# Designing a minibinder against a gammaproteobacterial lysozyme

Target, lysozyme from Gammaproteobacteria: MSRLINQNGLNLVKHFEGLYTSAYLCPAGIPTIGYGHTANVELGQSITAKEAENILQGDMQKFAVAVEKTIAVELNDNQFSALVSFAFNCGTGNLRASTLCRKLNTDDYDSVPSELSRWVKATDPSTGKKRSLAGLVKRRAAEGTLFLKQENEVKDSLSDKMPQKVDADPEMVIEQYNINARSGLRMRTGAGAEFDILAVLPLNKIVSIGKEIDHWVEVDLECDGVIDGWVYKSYLVKI

Starting minibinder: MSLQRLEELMEAAPDTAADLEKNLEHVLIFLAMEENRYQDGIYSPEQYAEMRAIGLRYFREVRALLREARREERRAR

In silico complex, binder last:
């Protein structure tokens, strides 16, 4: 009886999460790949966008089971998938305790979008008080829209929008990169957020790179063999 | 929001208060989601503590930058 999140629901989750096709070891020692998948991930592992989507489908299973156990009334596939997305983002305990759950279990389907819209706050660590966040408002609205969507499913998923490139040519080339961060890119004393910011590198600055640790790379600002700091790799575009 | 996504958003260096307010929201969403994952049994207490510490570092950093950007924009008026 394992019901799956549908493609509309997967696309909603993908829109609000980032895709990373190479394994990443975060500072907490949790190897991560895809849309935040952490189980059985090895450093050096790579996956395609389609493999990441299949992994995400599997990761949604826990939340799909929770929705099935929590909601006692019939749900079409879009309604079900909207609630799986909600449980994934806000937690299965919050779904169980919600007024949304109580109203829906008395056949009040019409209240669900407005009940979703209440789940838009996060705690500000400096005050301990909750704040409404525009990104959560957008996410809850997307879930509400999916809940209201009729069951004529879109067959054509854009799951393979960016083709995976076959590489890597090991030819020795002096590699230079442009900084592709519109407002600039932070350079730090080390590979991680815990290291002090040394400078902000401007858009289109040309650098060469050194060692890579996770998503951080050493940069050589003068391209003269002297490492000057560490930057986040995703903003470097090979020339 | 994954840690990778948060790092990507935070390591760009926006200079306007409006852009820094968006980054503040991103870190708050990250912290909230990591707590929910911990409550759902995704993380050990040690793993959650480390993820939370990262989010709090970014929170403090963005908040300081936002305060400075607001000061600068008031002076420019």
């Amino acid at each position: 009886m394992s019901r799956l999140i549908n493609q509309n629901g997967l696309n909603l989750v993908k829109h609000f999460e980032g895709l990373y096709t190479s394994a990443y070891l975060c500072p907490a020692g949790i190897p991560t790949i895809g849309y935040g998948h952490t189980a059985n991930v090895e450093l050096g592992q790579s996956i395609t966008a389609k493999e990441a989507e299949n992994i995400l489908q599997g990761d949604m299973q826990k939340f799909a089971v929770a929705v099935e156990k929590t909601i006692a009334v019939e749900l079409n596939d879009n309604q079900f998938s909207a609630l799986v997305s909600f449980a994934f983002n806000c937690g299965t305990g919050n779904l169980r305790a919600s007024t949304l759950c109580r109203k829906l279990n008395t056949d009040d389907y019409d209240s669900v979008p407005s009940e979703l819209s209440r789940w838009v706050k996060a705690t500000d660590p400096s005050t301990g008080k909750k704040r409404s966040l525009a990104g959560l408002v957008k996410r809850r609205a997307a879930e509400g829209t999916l809940f209201l969507k009729q069951e004529n499913e879109v067959k054509d998923s854009l799951s393979d929008k960016m083709p995976q490139k076959v590489d890597a040519d090991p030819e020795m080339v002096i590699e230079q990169y442009n900084i592709n961060a519109r407002s600039g890119l932070r350079m730090r004393t080390g590979a991680g957020a815990e290291f002090d910011i040394l400078a902000v590198l401007p858009l289109n600055k040309i650098v060469s790179i050194g060692k890579e640790i996770d998503h951080w790379v050493e940069v050589d600002l003068e391209c003269d063999g002297v490492i000057d700091g560490w930057v986040y790799k995703s903003y470097l575009v090979k020339i | 929001m994954s840690l990778q996504r948060l790092e990507e958003l935070m390591e760009a260096a926006p200079d306007t208060a409006a852009d820094l307010e968006k980054n503040l929201e991103h870190v708050l969403i990250f912290l909230a989601m990591e707590e929910n994952r911990y409550q759902d049994g995704i993380y050990s207490p040690e793993q959650y503590a480390e993820m939370r510490a990262i989010g709090l570092r970014y929170f403090r950093e963005v908040r300081a930058l936002l305060r400075e950007a607001r000061r600068e924009e008031r002076r420019a008026r």

Every structure and binding effect described here is computed, not measured.

## Binder helices 2 and 3

Q: What do p.Asp40Asn, p.Gln47Arg and p.Arg57Leu do to the starting binder?

A: The modelled interaction gets weaker, so the start remains the parent sequence, the best design so far. In helix 2, Asp40 hydrogen-bonds to both the side chain and backbone of target Thr92. Neutral asparagine loses the backbone bond, perhaps because it is a poorer acceptor. The helix 3 edits preserve contacts with target Ile30 and Glu194.

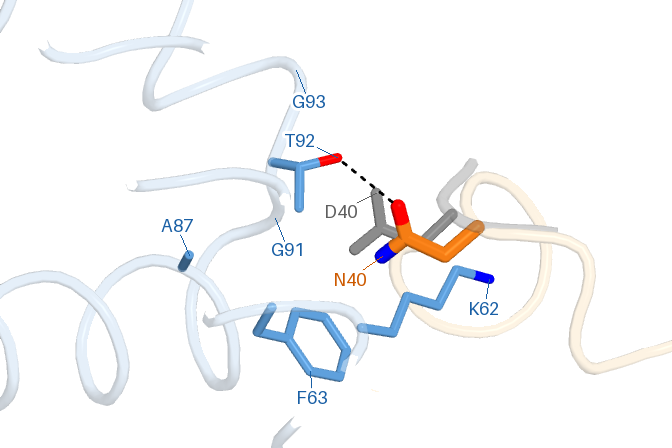
Position 40 in p.Asp40Asn near target Lys62 and Thr92, with the old side chain gray, the new one orange and target residues blue. Dashes in these pictures mark polar contacts in a single prediction; the text goes by what most predictions agree on, which may be fewer bonds.

Q: How does a variant with p.Glu25Lys, p.Leu31Ala and p.Gln47Asn fare?

A: It is expected to be a much weaker binder and cannot be placed reliably. Glu25 in helix 2 had rested against target Leu133 and Ala134, hydrogen-bonding to the latter's backbone. Lysine reverses its charge, a plausible problem, though the other edits shorten side chains near target Pro125 and Ile30.

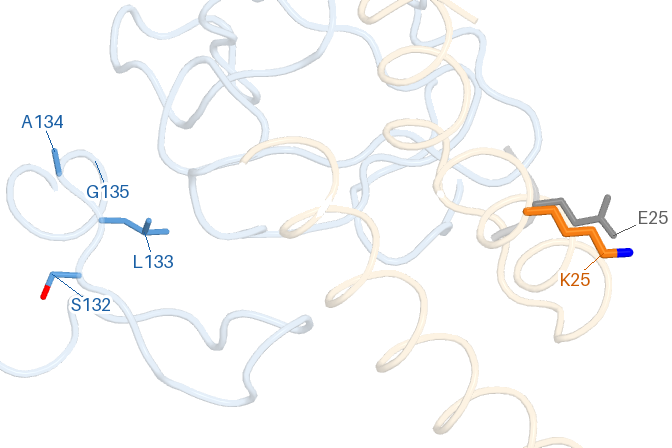
The site of p.Glu25Lys, beside target Leu133 and Ala134.

## Helix 1, the following loop and helix 2

Q: What follows from p.Gln4His, p.Ala13Ile and p.Leu24Gln?

A: The modelled interaction weakens. In helix 1, His4 trades a hydrogen bond to target His215 for one to Asp214. Loop residue Ile13 adds packing against target Ser183, and Gln24 bonds to target Arg131. Binder Glu8 loses its bond to target Tyr20, but the contacts offer no clear explanation.

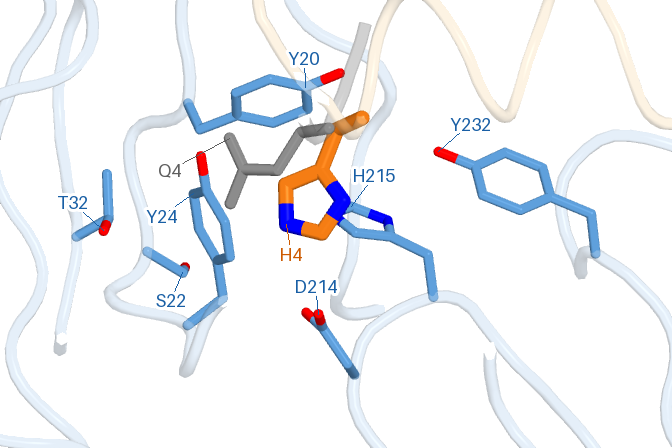
The p.Gln4His edit among target Tyr20, Tyr24, Asp214 and His215.

Q: What about p.Asp40His with p.Leu56Ile?

A: A much weaker binder is expected, with no dependable bound structure. A bulky ring may not fit where aspartate meets target Thr92. Isoleucine also reshapes a helix 3 side chain that lay against target Pro125, so the cause is unresolved.

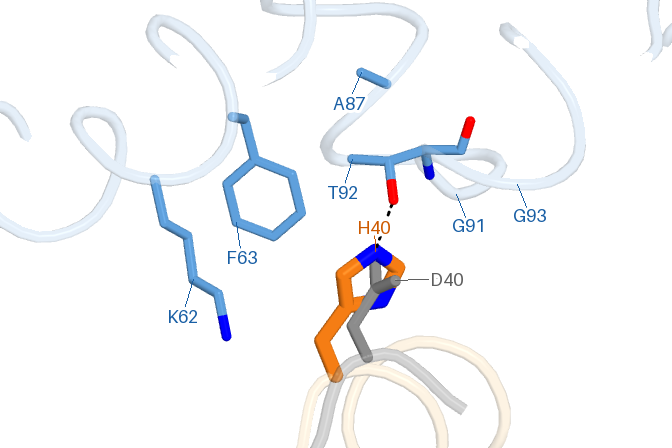
The site of p.Asp40His, near target Lys62, Phe63 and Thr92.

Q: How does helix 2 respond to p.Leu24Phe, p.Glu25Arg and p.Met33His?

A: The modelled interaction gets much weaker, and the binder's placement becomes uncertain. Rings replace Leu24, which grazed target Arg131, and Met33, which leaned on target Phe88. Position 25 again turns positive, suggesting without proving that this charge is unwelcome.

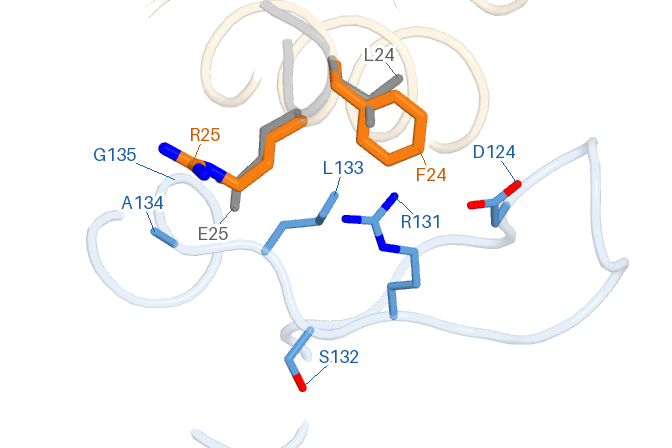
The p.Glu25Arg and p.Leu24Phe edits, overlaid on the earlier design's pose, near target Arg131, Leu133 and Ala134.

Q: What happens with p.Arg5Asp and p.Leu24Glu?

A: Predicted binding is about the same, and the parent sequence stays. Where Arg5 only brushed target Tyr20, Asp5 hydrogen-bonds to it but approaches negative target Glu17. Glu24 forms a salt bridge with target Arg131 but sits near Asp124. Attraction and repulsion may cancel.

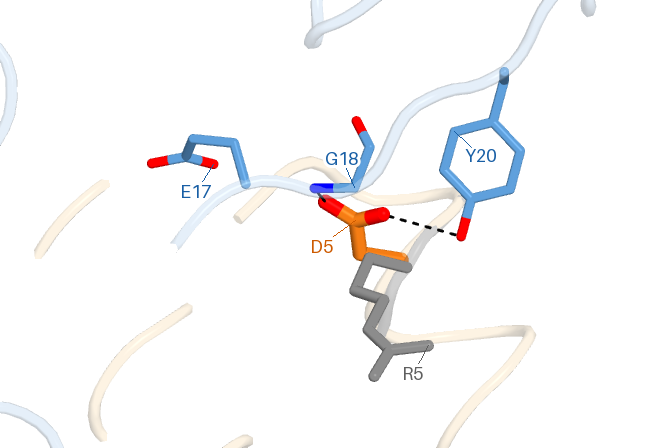
The p.Arg5Asp edit beside target Glu17, Gly18 and Tyr20.

Q: Where do p.Ala18Glu, p.Lys22Glu and p.Met33Gln lead?

A: This variant is expected to be a stronger binder and becomes the parent sequence. Gln33 exchanges methionine's packing on target Phe88 for light contact with Glu17, Asn89 and Arg139, polar neighbours that may suit an amide. Positions 18 and 22 make no lasting target contact, but the added negative charge could favor a new salt bridge from binder Asp19 to target Arg182. No edit can be credited individually.

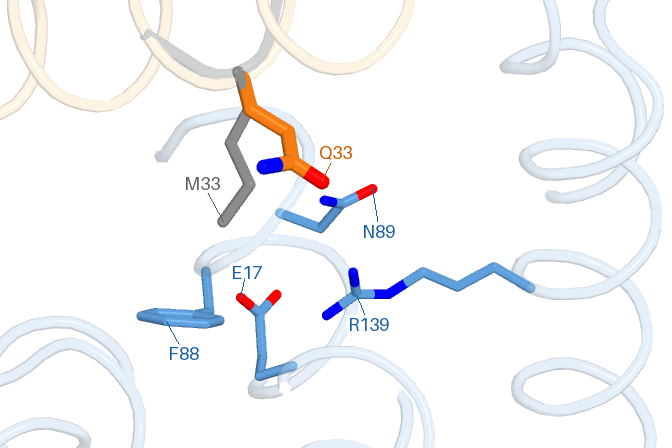
The p.Met33Gln edit among target Glu17, Phe88, Asn89 and Arg139.

Q: What is the effect of p.Arg5Gln, p.Glu7Val and p.Glu25Ala?

A: The modelled interaction is essentially unchanged, so the parent sequence stands. Gln5 remains peripheral, while Val7 adds target Trp216 to its contacts with Pro27 and Tyr232. Ala25 gives up the bond to target Ala134. That bond therefore seems dispensable, unless valine's packing compensates.

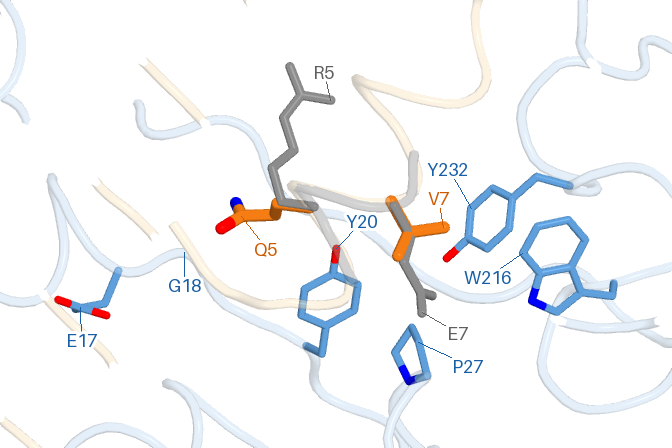
The p.Glu7Val and p.Arg5Gln edits near target Tyr20, Pro27, Trp216 and Tyr232.

## Around the target's two prolines, Pro27 and Pro125

Q: What comes of p.Glu50Ala and p.Ile54Val in helix 3?

A: The modelled interaction gets stronger, and both edits are carried forward. Val54 keeps isoleucine's packing on target Pro27 and Ala28, while Ala50 largely withdraws from Ala28. Smaller, uncharged side chains may sit more easily against this nonpolar patch. Binder Leu3 also shifts from target Cys26 to Ala28.

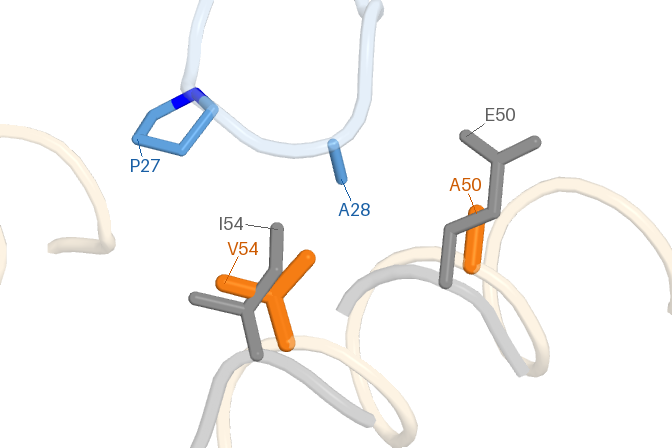
The p.Ile54Val and p.Glu50Ala edits facing target Pro27 and Ala28.

Q: And p.Ala50Arg with p.Phe59Tyr?

A: Expected binding hardly changes, and neither edit is kept. Arg50 only skims target Ala28 to Ile30, so the position apparently tolerates a long side chain. Tyr59 retains the ring's packing on target Asp124, Pro125 and Ser126 and adds hydrogen bonds, which may merely replace bonds to water.

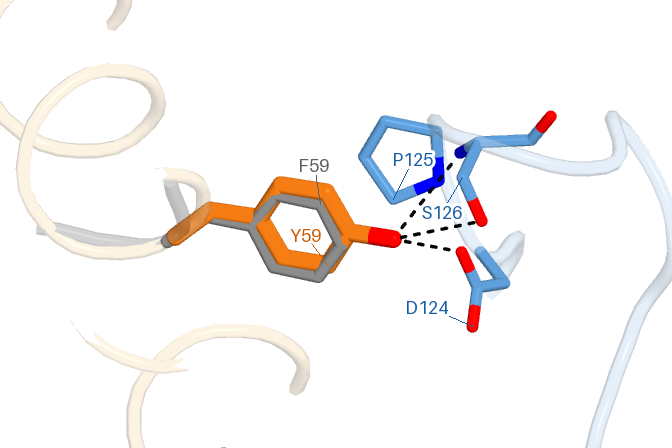
The p.Phe59Tyr edit against target Asp124, Pro125 and Ser126.

Q: What do p.Glu7His and p.Pro14Gly bring?

A: A stronger binder is expected, and this variant becomes the parent sequence. His7 keeps target Pro27 but leaves Trp216 and Tyr232, and Gly14 loses proline's faint contact with target Ser183. Meanwhile, binder Glu8 gains packing and a hydrogen bond at target Tyr20, as Gln4 releases His215. A more flexible loop may let helix 1 settle differently, though either edit could be responsible.

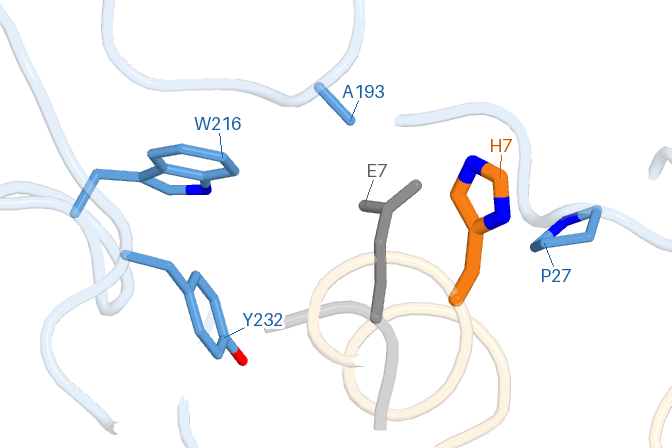
The p.Glu7His edit near target Pro27, Trp216 and Tyr232.

## The contact faces of helices 2 and 1

Q: How do p.Leu28Phe and p.Arg37Glu affect the complex?

A: The modelled interaction becomes much weaker. Phe28 keeps leucine's contacts with target Pro125, Arg131 and Leu133 and reaches Asp124, possibly crowding out binder Phe59, which loses that contact. Glu37 forfeits arginine's salt bridge to target Glu17 and most of its packing on Phe88. Either change could be costly.

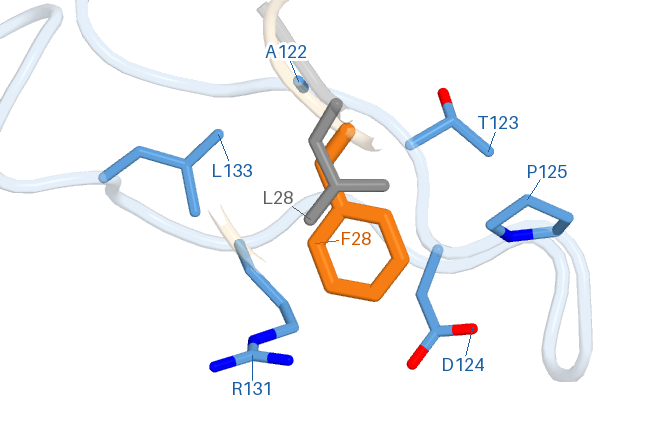
The p.Leu28Phe edit among target Asp124, Pro125, Arg131 and Leu133.

Q: What results from p.Leu3Arg, p.Asn36Phe and p.Asp40Glu?

A: This variant is expected to be a weaker binder. Arg3 leaves target Pro27 and Ala28 for Gly36. Phe36 cannot make asparagine's hydrogen bonds to the backbone of target Asn89 and Cys90. Glu40 keeps aspartate's bonds and adds a salt bridge to target Lys62, so the other edits look the likelier causes.

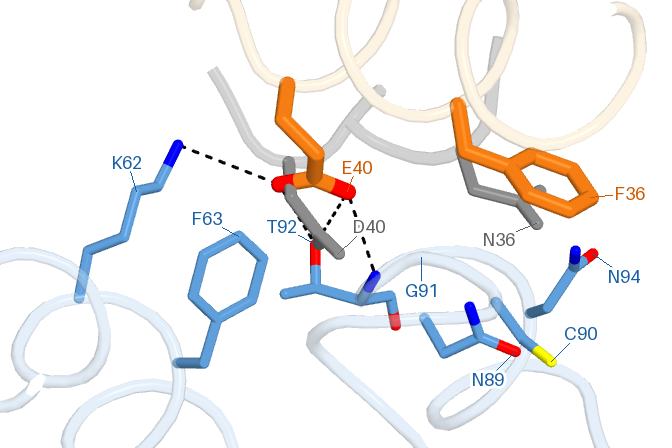
The p.Asp40Glu and p.Asn36Phe edits near target Lys62, Asn89, Cys90 and Thr92.

Q: What happens with p.Glu25Pro and p.Ala50Ser?

A: The modelled interaction gets weaker. Ser50, like alanine, hardly reaches target Ala28. Pro25 loses the bond to target Ala134, but so did alanine without evident cost, which points instead to proline's tendency to distort a helix.

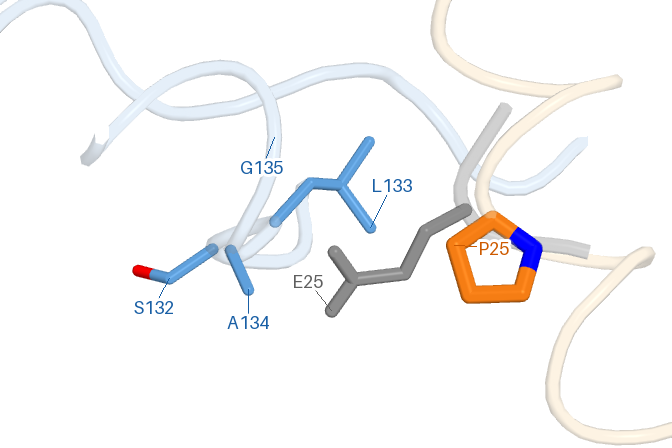
The p.Glu25Pro edit beside target Leu133 and Ala134.

Q: How does p.Glu8Ile fare alongside p.Leu24Glu?

A: A weaker binder is expected. Ile8 still packs against target Trp216 and Tyr232 but cannot make glutamate's hydrogen bonds to Tyr20 and Trp216. Binder Glu11 and Ala12 also lose backbone bonds to target Arg188 and Arg186. Glu24 again pairs with target Arg131, as in an earlier neutral variant, so suspicion falls on Ile8.

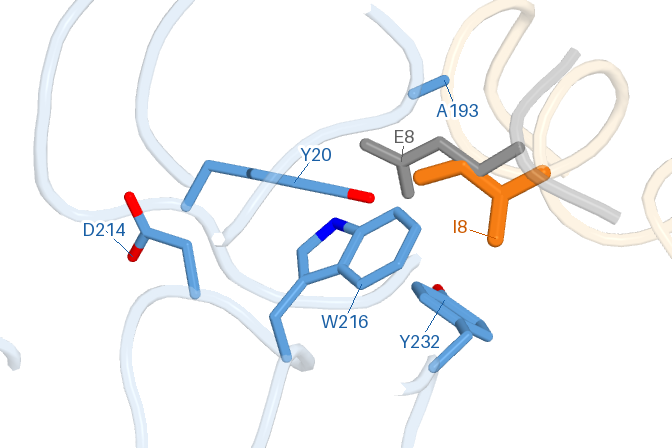
The p.Glu8Ile edit among target Tyr20, Trp216 and Tyr232.

## The whole interface

The best design carries p.Glu7His, p.Pro14Gly, p.Ala18Glu, p.Lys22Glu, p.Met33Gln, p.Glu50Ala and p.Ile54Val. It is expected to be a much stronger binder than the start, and its interface is predicted with confidence.

Final sequence: MSLQRLHELMEAAGDTAEDLEENLEHVLIFLAQEENRYQDGIYSPEQYAAMRAVGLRYFREVRALLREARREERRAR

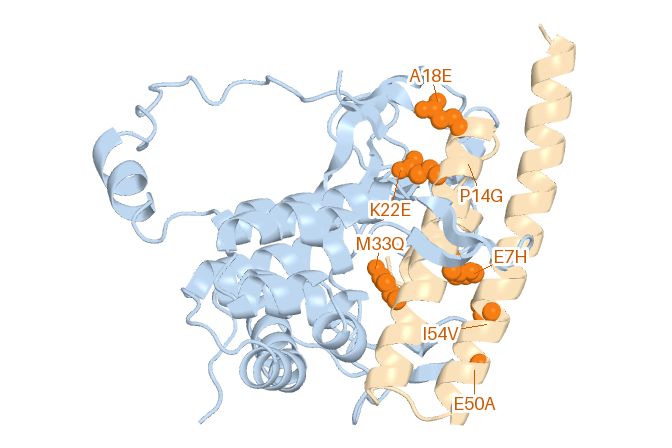
The final complex, with the target pale blue, the binder pale orange and side chains that differ from the start as orange spheres.

Because edits came in groups, preferences at individual positions are inferences. In helix 1, the predictions favor a hydrogen-bonding glutamate at position 8 against target Tyr20 and Trp216, with the backbone of binder residues 11 and 12 meeting target Arg186 and Arg188.

In helix 2, they favor leucine at 28 against target Pro125 and Leu133, glutamine at 33 and asparagine at 36 by target Asn89, arginine at 37 opposite target Glu17, and a carboxylate at 40 for target Thr92. In helix 3, they favor compact nonpolar packing at 54 on target Pro27 and Ala28 and an aromatic ring at 59 on target Pro125, while position 50 is permissive.

They disfavor positive charge or proline at 25, rings at 28, 36 or 40, and negative charge at 37. Extra hydrogen bonds or salt bridges at 24 and 59 bring no evident predicted gain.